Biochemist: The target is a bacterial phosphoribosyl-ATP pyrophosphatase: MSDILDRLAEILEARKQASPDASYVARLYAKGTDAILKKIGEEATETVMAAKDDQAEKIIYEVADLWFHTLVLLAHKGLKPADVLEELARREGLSGLTEKANRQGGST

The starting nanobody is: QLQLVESGGGLVQAGGSMRLSCAASRNFRGYVMGWHRQAPGKQRELVAKIDKRDTEYADSVKGRFTISRDNTKNTVYLQMNSLKVEDTAVYYCAALDRITDPTYWGQGTQVTVSS

With each chain numbered sequentially, where do they meet?

Structural biologist: On a mostly helical surface. The nanobody's CDR2 loop faces charged target residues, including K38, K39, E43 and E46. CDR3 reaches the target's I11, R15, Y24 and F68, while CDR1 rests against its Y24 and Y61. These structures and the binding effects that follow may be plausible, but they are computed, not measured.

Biochemist: What does R98->M do? This CDR3 arginine lies against target Y24 and pairs with D65, close to K39.

Structural biologist: It gives a better predicted binder, which becomes the parent sequence. Methionine keeps the Y24 contact, while nanobody R29 gains a salt bridge to target E57 and I99 reaches target L8. Removing repulsion from K39 may outweigh losing the D65 pairing.

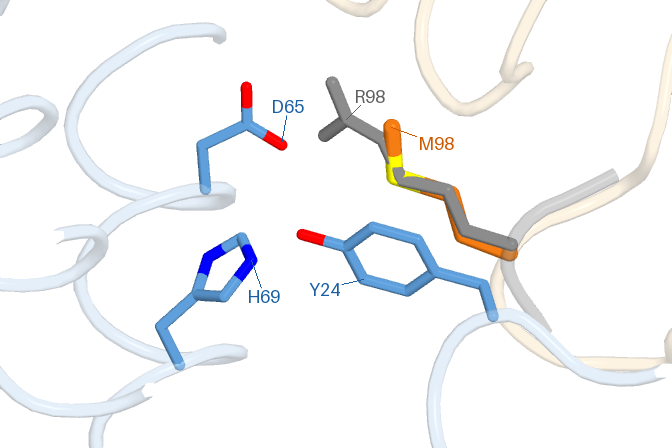
R98->M near target Y24, D65 and H69, with the old side chain gray, the new one orange and target residues blue. Only one of the repeated predictions is pictured each time, with dashes for its possible hydrogen bonds; the discussion ignores those that don't recur across predictions.

Biochemist: And R29->H with L96->Q? In CDR1, R29 touches target E57 and Y61; in CDR3, L96 touches target Y24.

Structural biologist: This candidate is a better predicted binder, and both mutations carry forward. Histidine retains only Y61, and glutamine trades Y24 for a hydrogen bond to the backbone of target A22. That bond may help, but neither mutation can be credited alone.

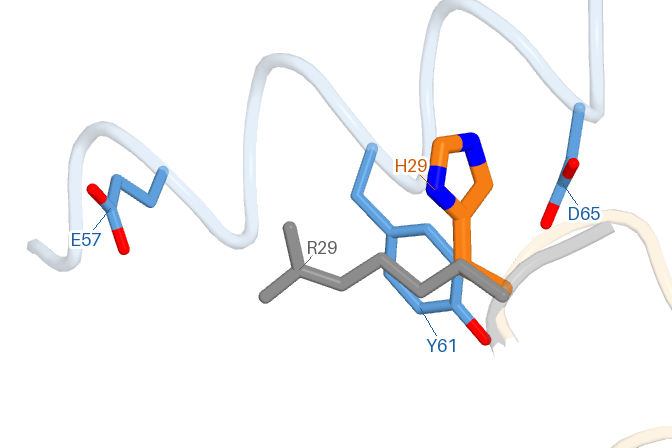
R29->H near target E57, Y61 and D65.

Biochemist: In CDR2, K52 forms salt bridges with target E43, E62 and D65. What about K52->H?

Structural biologist: Predicted binding is about the same, so lysine stays. Histidine hydrogen-bonds to E43 and leans on target E46, while nanobody N27 meets target Y61. These contacts may offset the lost bridges.

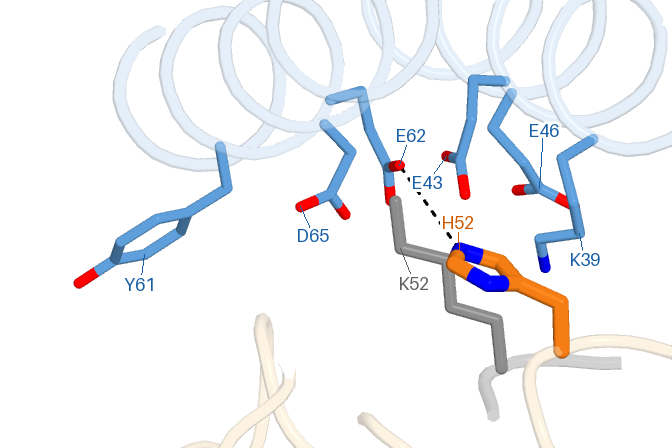
K52->H near target E43, E46, E62 and D65.

Biochemist: What of F28->I, at a CDR1 position with no stable target contact?

Structural biologist: It is neither a better nor a poorer predicted binder, and is not kept. Isoleucine does not engage the target either, which probably explains it.

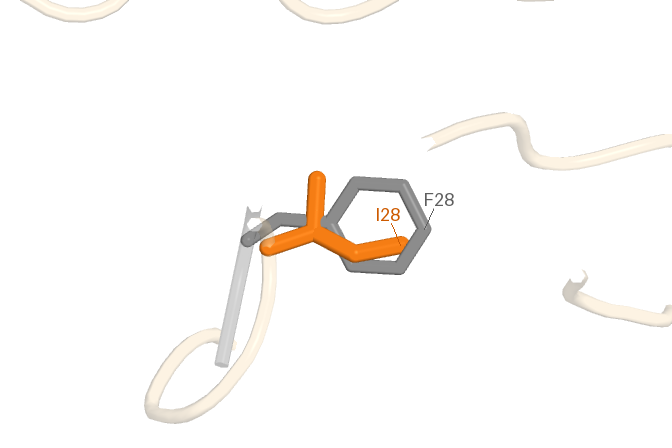
F28->I, with no target residue close enough to show.

Biochemist: Suppose CDR2 takes K49->W and K52->I. K49 sits near the target's positive R27, and K52 has its three acidic partners.

Structural biologist: That makes a poorer predicted binder, and both are dropped. Tryptophan only grazes target R27 and K31, and isoleucine rests on target E46. Losing the salt bridges with no polar substitute is a likely cost, though tryptophan may contribute.

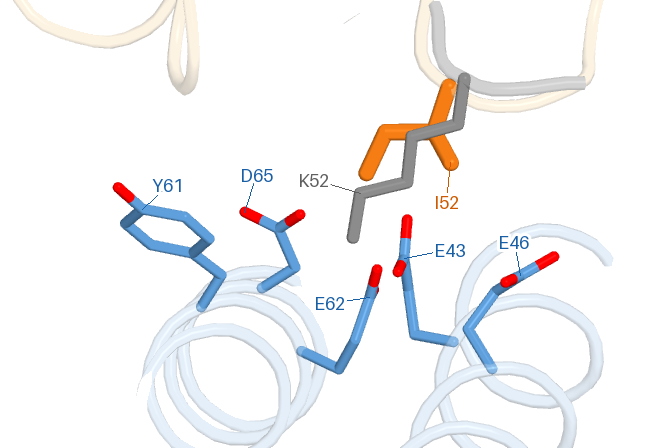
K52->I near target E43, E46, E62 and D65.

Biochemist: What if K52->H comes with D54->Q? K52 faces that acidic cluster, while nanobody D54 pairs with target K38 and K39 beside the negative E42.

Structural biologist: Predicted binding holds level, and the parent sequence stands. Histidine hydrogen-bonds to target E43 and E62 and touches E46. Glutamine contacts K38 and hydrogen-bonds to E42. Neutral polar groups seem able to replace these charges.

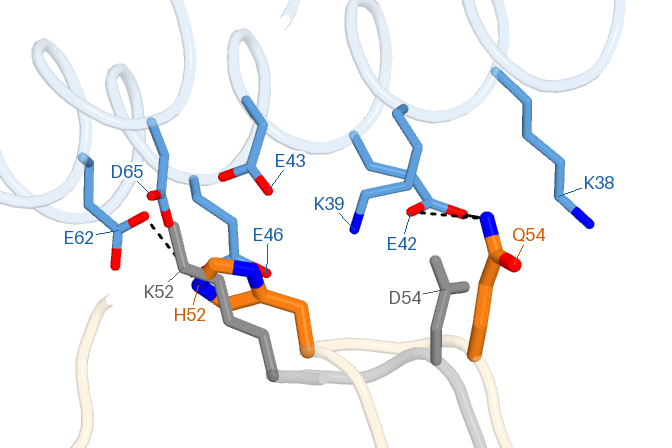
K52->H and D54->Q near target K38, E42, E43, E46 and E62.

Biochemist: And D54->N alone, changing the aspartate that bridges those two target lysines?

Structural biologist: The candidate is a comparable predicted binder and is not adopted. Asparagine loses both bridges but hydrogen-bonds to target E42, so relief from repulsion may balance the lost attraction.

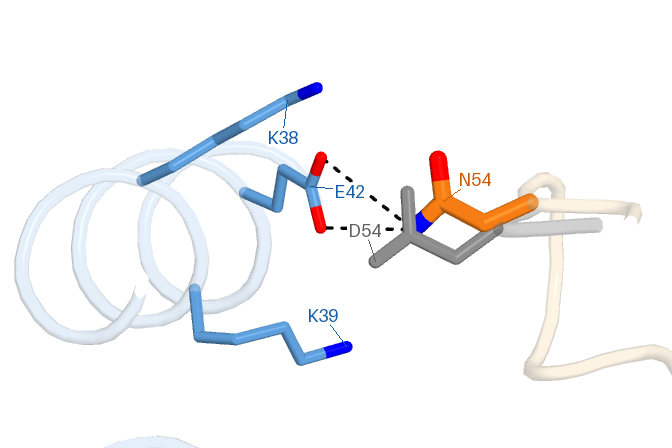
D54->N near target K38, K39 and E42.

Biochemist: In CDR3, T100 makes a backbone hydrogen bond to target R15. How does T100->S fare?

Structural biologist: There is no clear change in predicted binding, so threonine remains. Serine only brushes R15, suggesting that this particular bond contributes little.

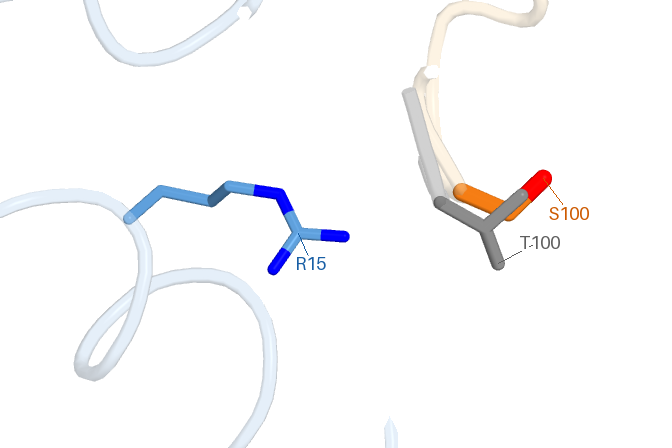
T100->S near target R15.

Biochemist: What about D54->T, again replacing the partner of target K38 and K39?

Structural biologist: It yields a similar predicted binder, and aspartate stays. Threonine swaps the bridges for a hydrogen bond to target E42, while nanobody K52 loses its packing against target E43. The trade looks much like asparagine's.

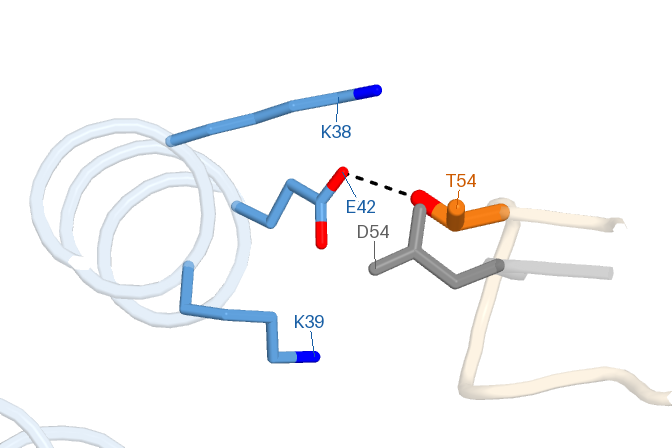
D54->T near target K38, K39 and E42.

Biochemist: Consider D51->I with T100->L. In CDR2, D51 hydrogen-bonds to target Y24 and pairs with K39, near E43; T100 has its bond to target R15.

Structural biologist: A poorer predicted binder results, so neither is kept. Isoleucine lies against Y24 without either polar bond, and leucine scarcely reaches R15. Since serine at 100 also weakens that contact without penalty, losing D51 is the likelier cause.

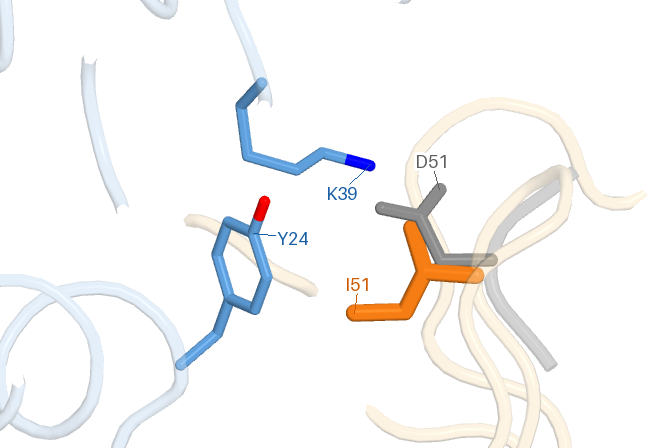
D51->I near target Y24 and K39.

Biochemist: V32 in CDR1 rests against target Y24. What does V32->I do?

Structural biologist: It leaves predicted binding essentially unchanged, and valine stays. Isoleucine meets the same ring, its extra carbon apparently adding little.

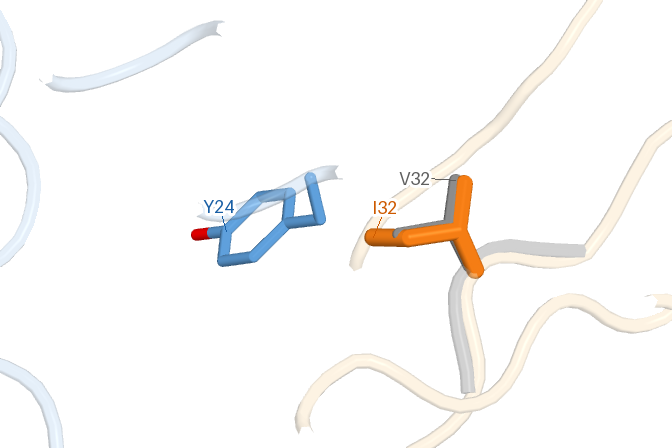
V32->I near target Y24.

Biochemist: Nanobody M98 also rests on target Y24. And M98->P?

Structural biologist: Proline makes a poorer predicted binder and is discarded. It still touches Y24, so the contacts do not explain this. Its constrained backbone may suit CDR3 badly.

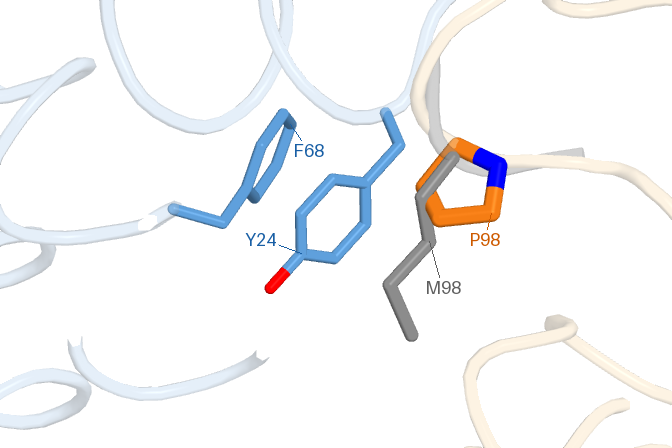
M98->P near target Y24 and F68.

Biochemist: How about H29->W with V32->S, where CDR1 touches target Y61 and Y24, respectively?

Structural biologist: Together they give a poorer predicted binder, leaving the parent sequence in place. Tryptophan contacts target E57 and Y61, but serine has no lasting contact. Lost nonpolar packing on Y24 could be responsible, though the effects are not separated.

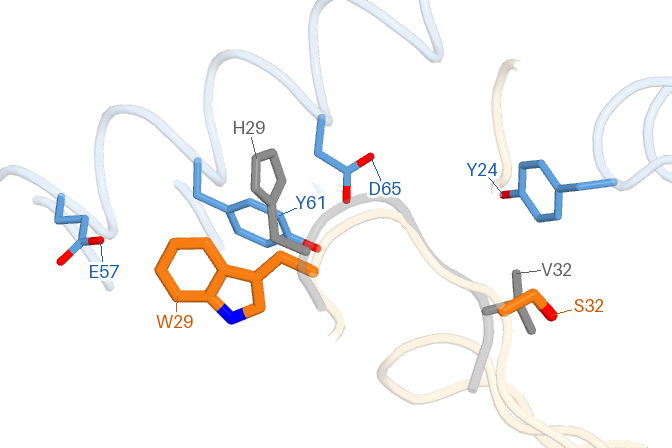
H29->W and V32->S near target Y24, E57 and Y61.

Biochemist: And V32->A with K49->V, changing the residues beside target Y24 and R27?

Structural biologist: This pair is set aside as a poorer predicted binder. Alanine hardly reaches Y24 and V49 makes no stable contact, although nanobody Q96 gains contacts with target S23 and the Y24 backbone. Shrinking residue 32 may cost more than relieving repulsion gains, but K49 could matter too.

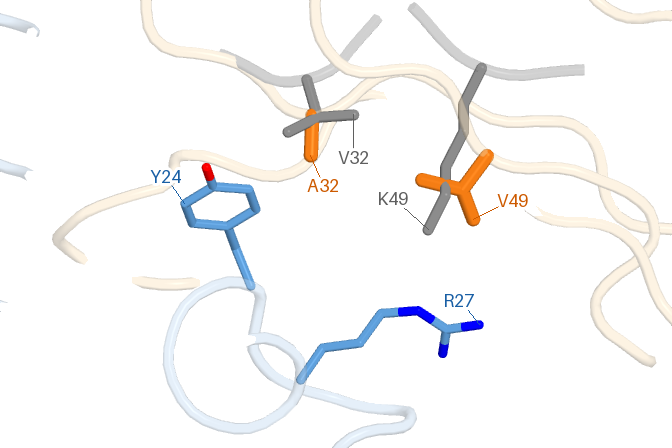
V32->A and K49->V near target Y24 and R27.

Biochemist: What happens with R53->S and I99->N? In CDR2, R53 pairs with target E46. In CDR3, I99 nestles against target L8, I11 and F68, with a backbone hydrogen bond to R15.

Structural biologist: The candidate is a poorer predicted binder and goes no further. Serine hydrogen-bonds to target E42 instead, and asparagine keeps only F68. A polar amide probably suits that hydrophobic patch badly, and the lost salt bridge may add to the cost.

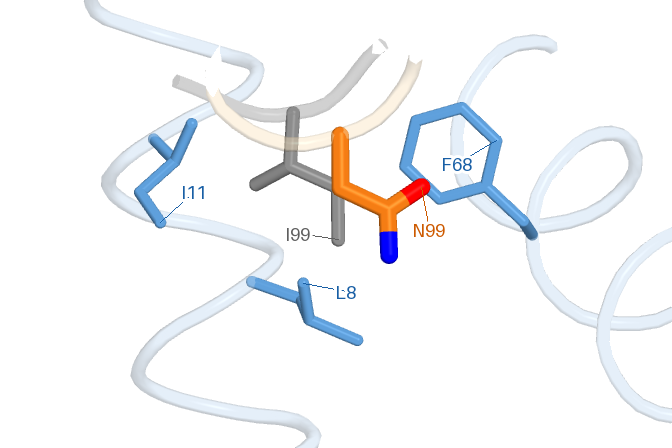
I99->N near target L8, I11 and F68.

Biochemist: P102 in CDR3 has no persistent target contact. What about P102->A?

Structural biologist: Alanine gives a better predicted binder and joins the parent sequence. It has no persistent contact either, so direct interactions offer no explanation. Perhaps the loop settles more easily without proline.

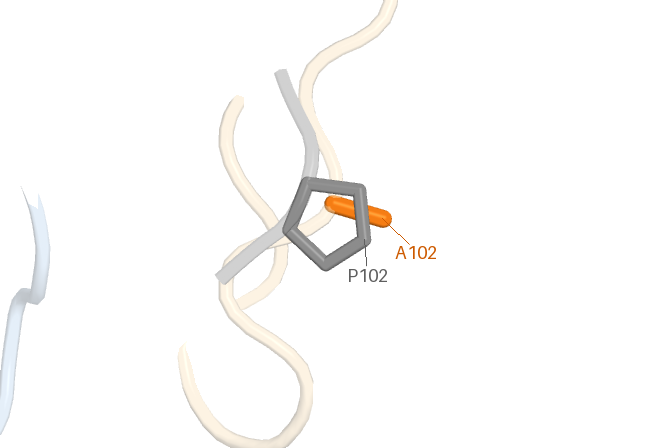
P102->A, with no target residue close enough to show.

Biochemist: Take D51->Y with D101->F. D51 bonds to target Y24 and K39. In CDR3, D101 pairs with target R15 and hydrogen-bonds to S23 and the Y24 backbone.

Structural biologist: That is a far poorer predicted binder, so both aspartates stay. Tyrosine touches Y24 and hydrogen-bonds to target D65, while phenylalanine lies against R15 and S23. Nanobody M98 gains target F68, but D54 loses its bridge to target K38, and Q96 its bond to target A22. The bulky rings seem to disrupt a polar network that packing cannot replace.

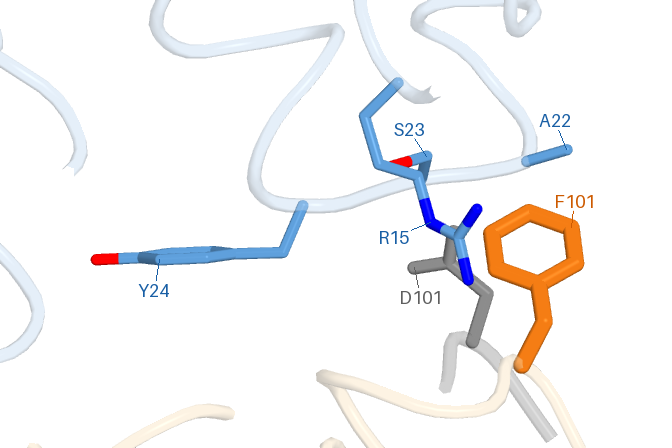
D101->F near target R15, A22, S23 and Y24.

Biochemist: And T55->P in CDR2 with D97->N in CDR3? Neither original residue consistently touches the target.

Structural biologist: The pair makes a better predicted binder and is kept. Neither new residue engages the target steadily, though nanobody K52 now lies against target E46. An indirect effect on loop shape or charge is possible, but the contacts leave the cause open.

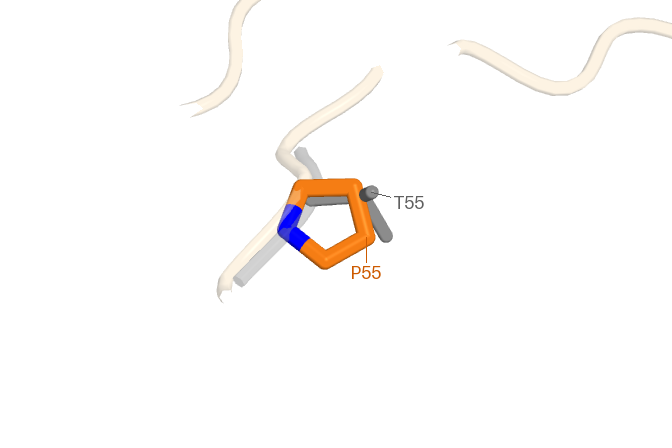
T55->P, with no target residue close enough to show.

Biochemist: Which sequence comes out best overall?

Structural biologist: The one carrying R29->H, T55->P, L96->Q, D97->N, R98->M and P102->A: QLQLVESGGGLVQAGGSMRLSCAASRNFHGYVMGWHRQAPGKQRELVAKIDKRDPEYADSVKGRFTISRDNTKNTVYLQMNSLKVEDTAVYYCAAQNMITDATYWGQGTQVTVSS

It is a far better predicted binder than the starting nanobody, with moderate confidence in the modelled interface.

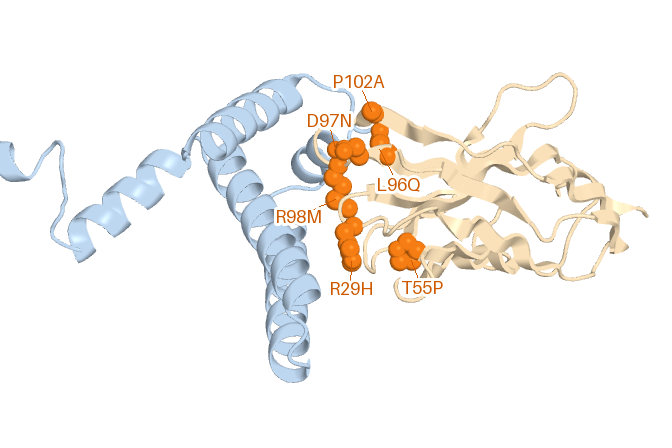
The final complex, with the target pale blue, the nanobody pale orange and side chains that differ from the start as orange spheres.

Biochemist: So what does this target want from a binder?

Structural biologist: The predictions favor nonpolar packing on target Y24, from valine or isoleucine at 32 and methionine at 98, plus isoleucine at 99 against target L8, I11 and F68. They favor aspartates at 51 and 101, facing target K39 and R15, and lysine or histidine at 52 with arginine at 53, facing the acidic patch. Position 54 accepts aspartate or a neutral polar side chain. Histidine at 29 and glutamine at 96 do well together, and loop positions outside the contact surface, such as 102, also matter.

They disfavor proline at 98 and, on the evidence of paired mutations only, small residues at 32, a polar residue at 99, and hydrophobic or aromatic replacements for the charges at 49, 51 and 101, as well as isoleucine at 52.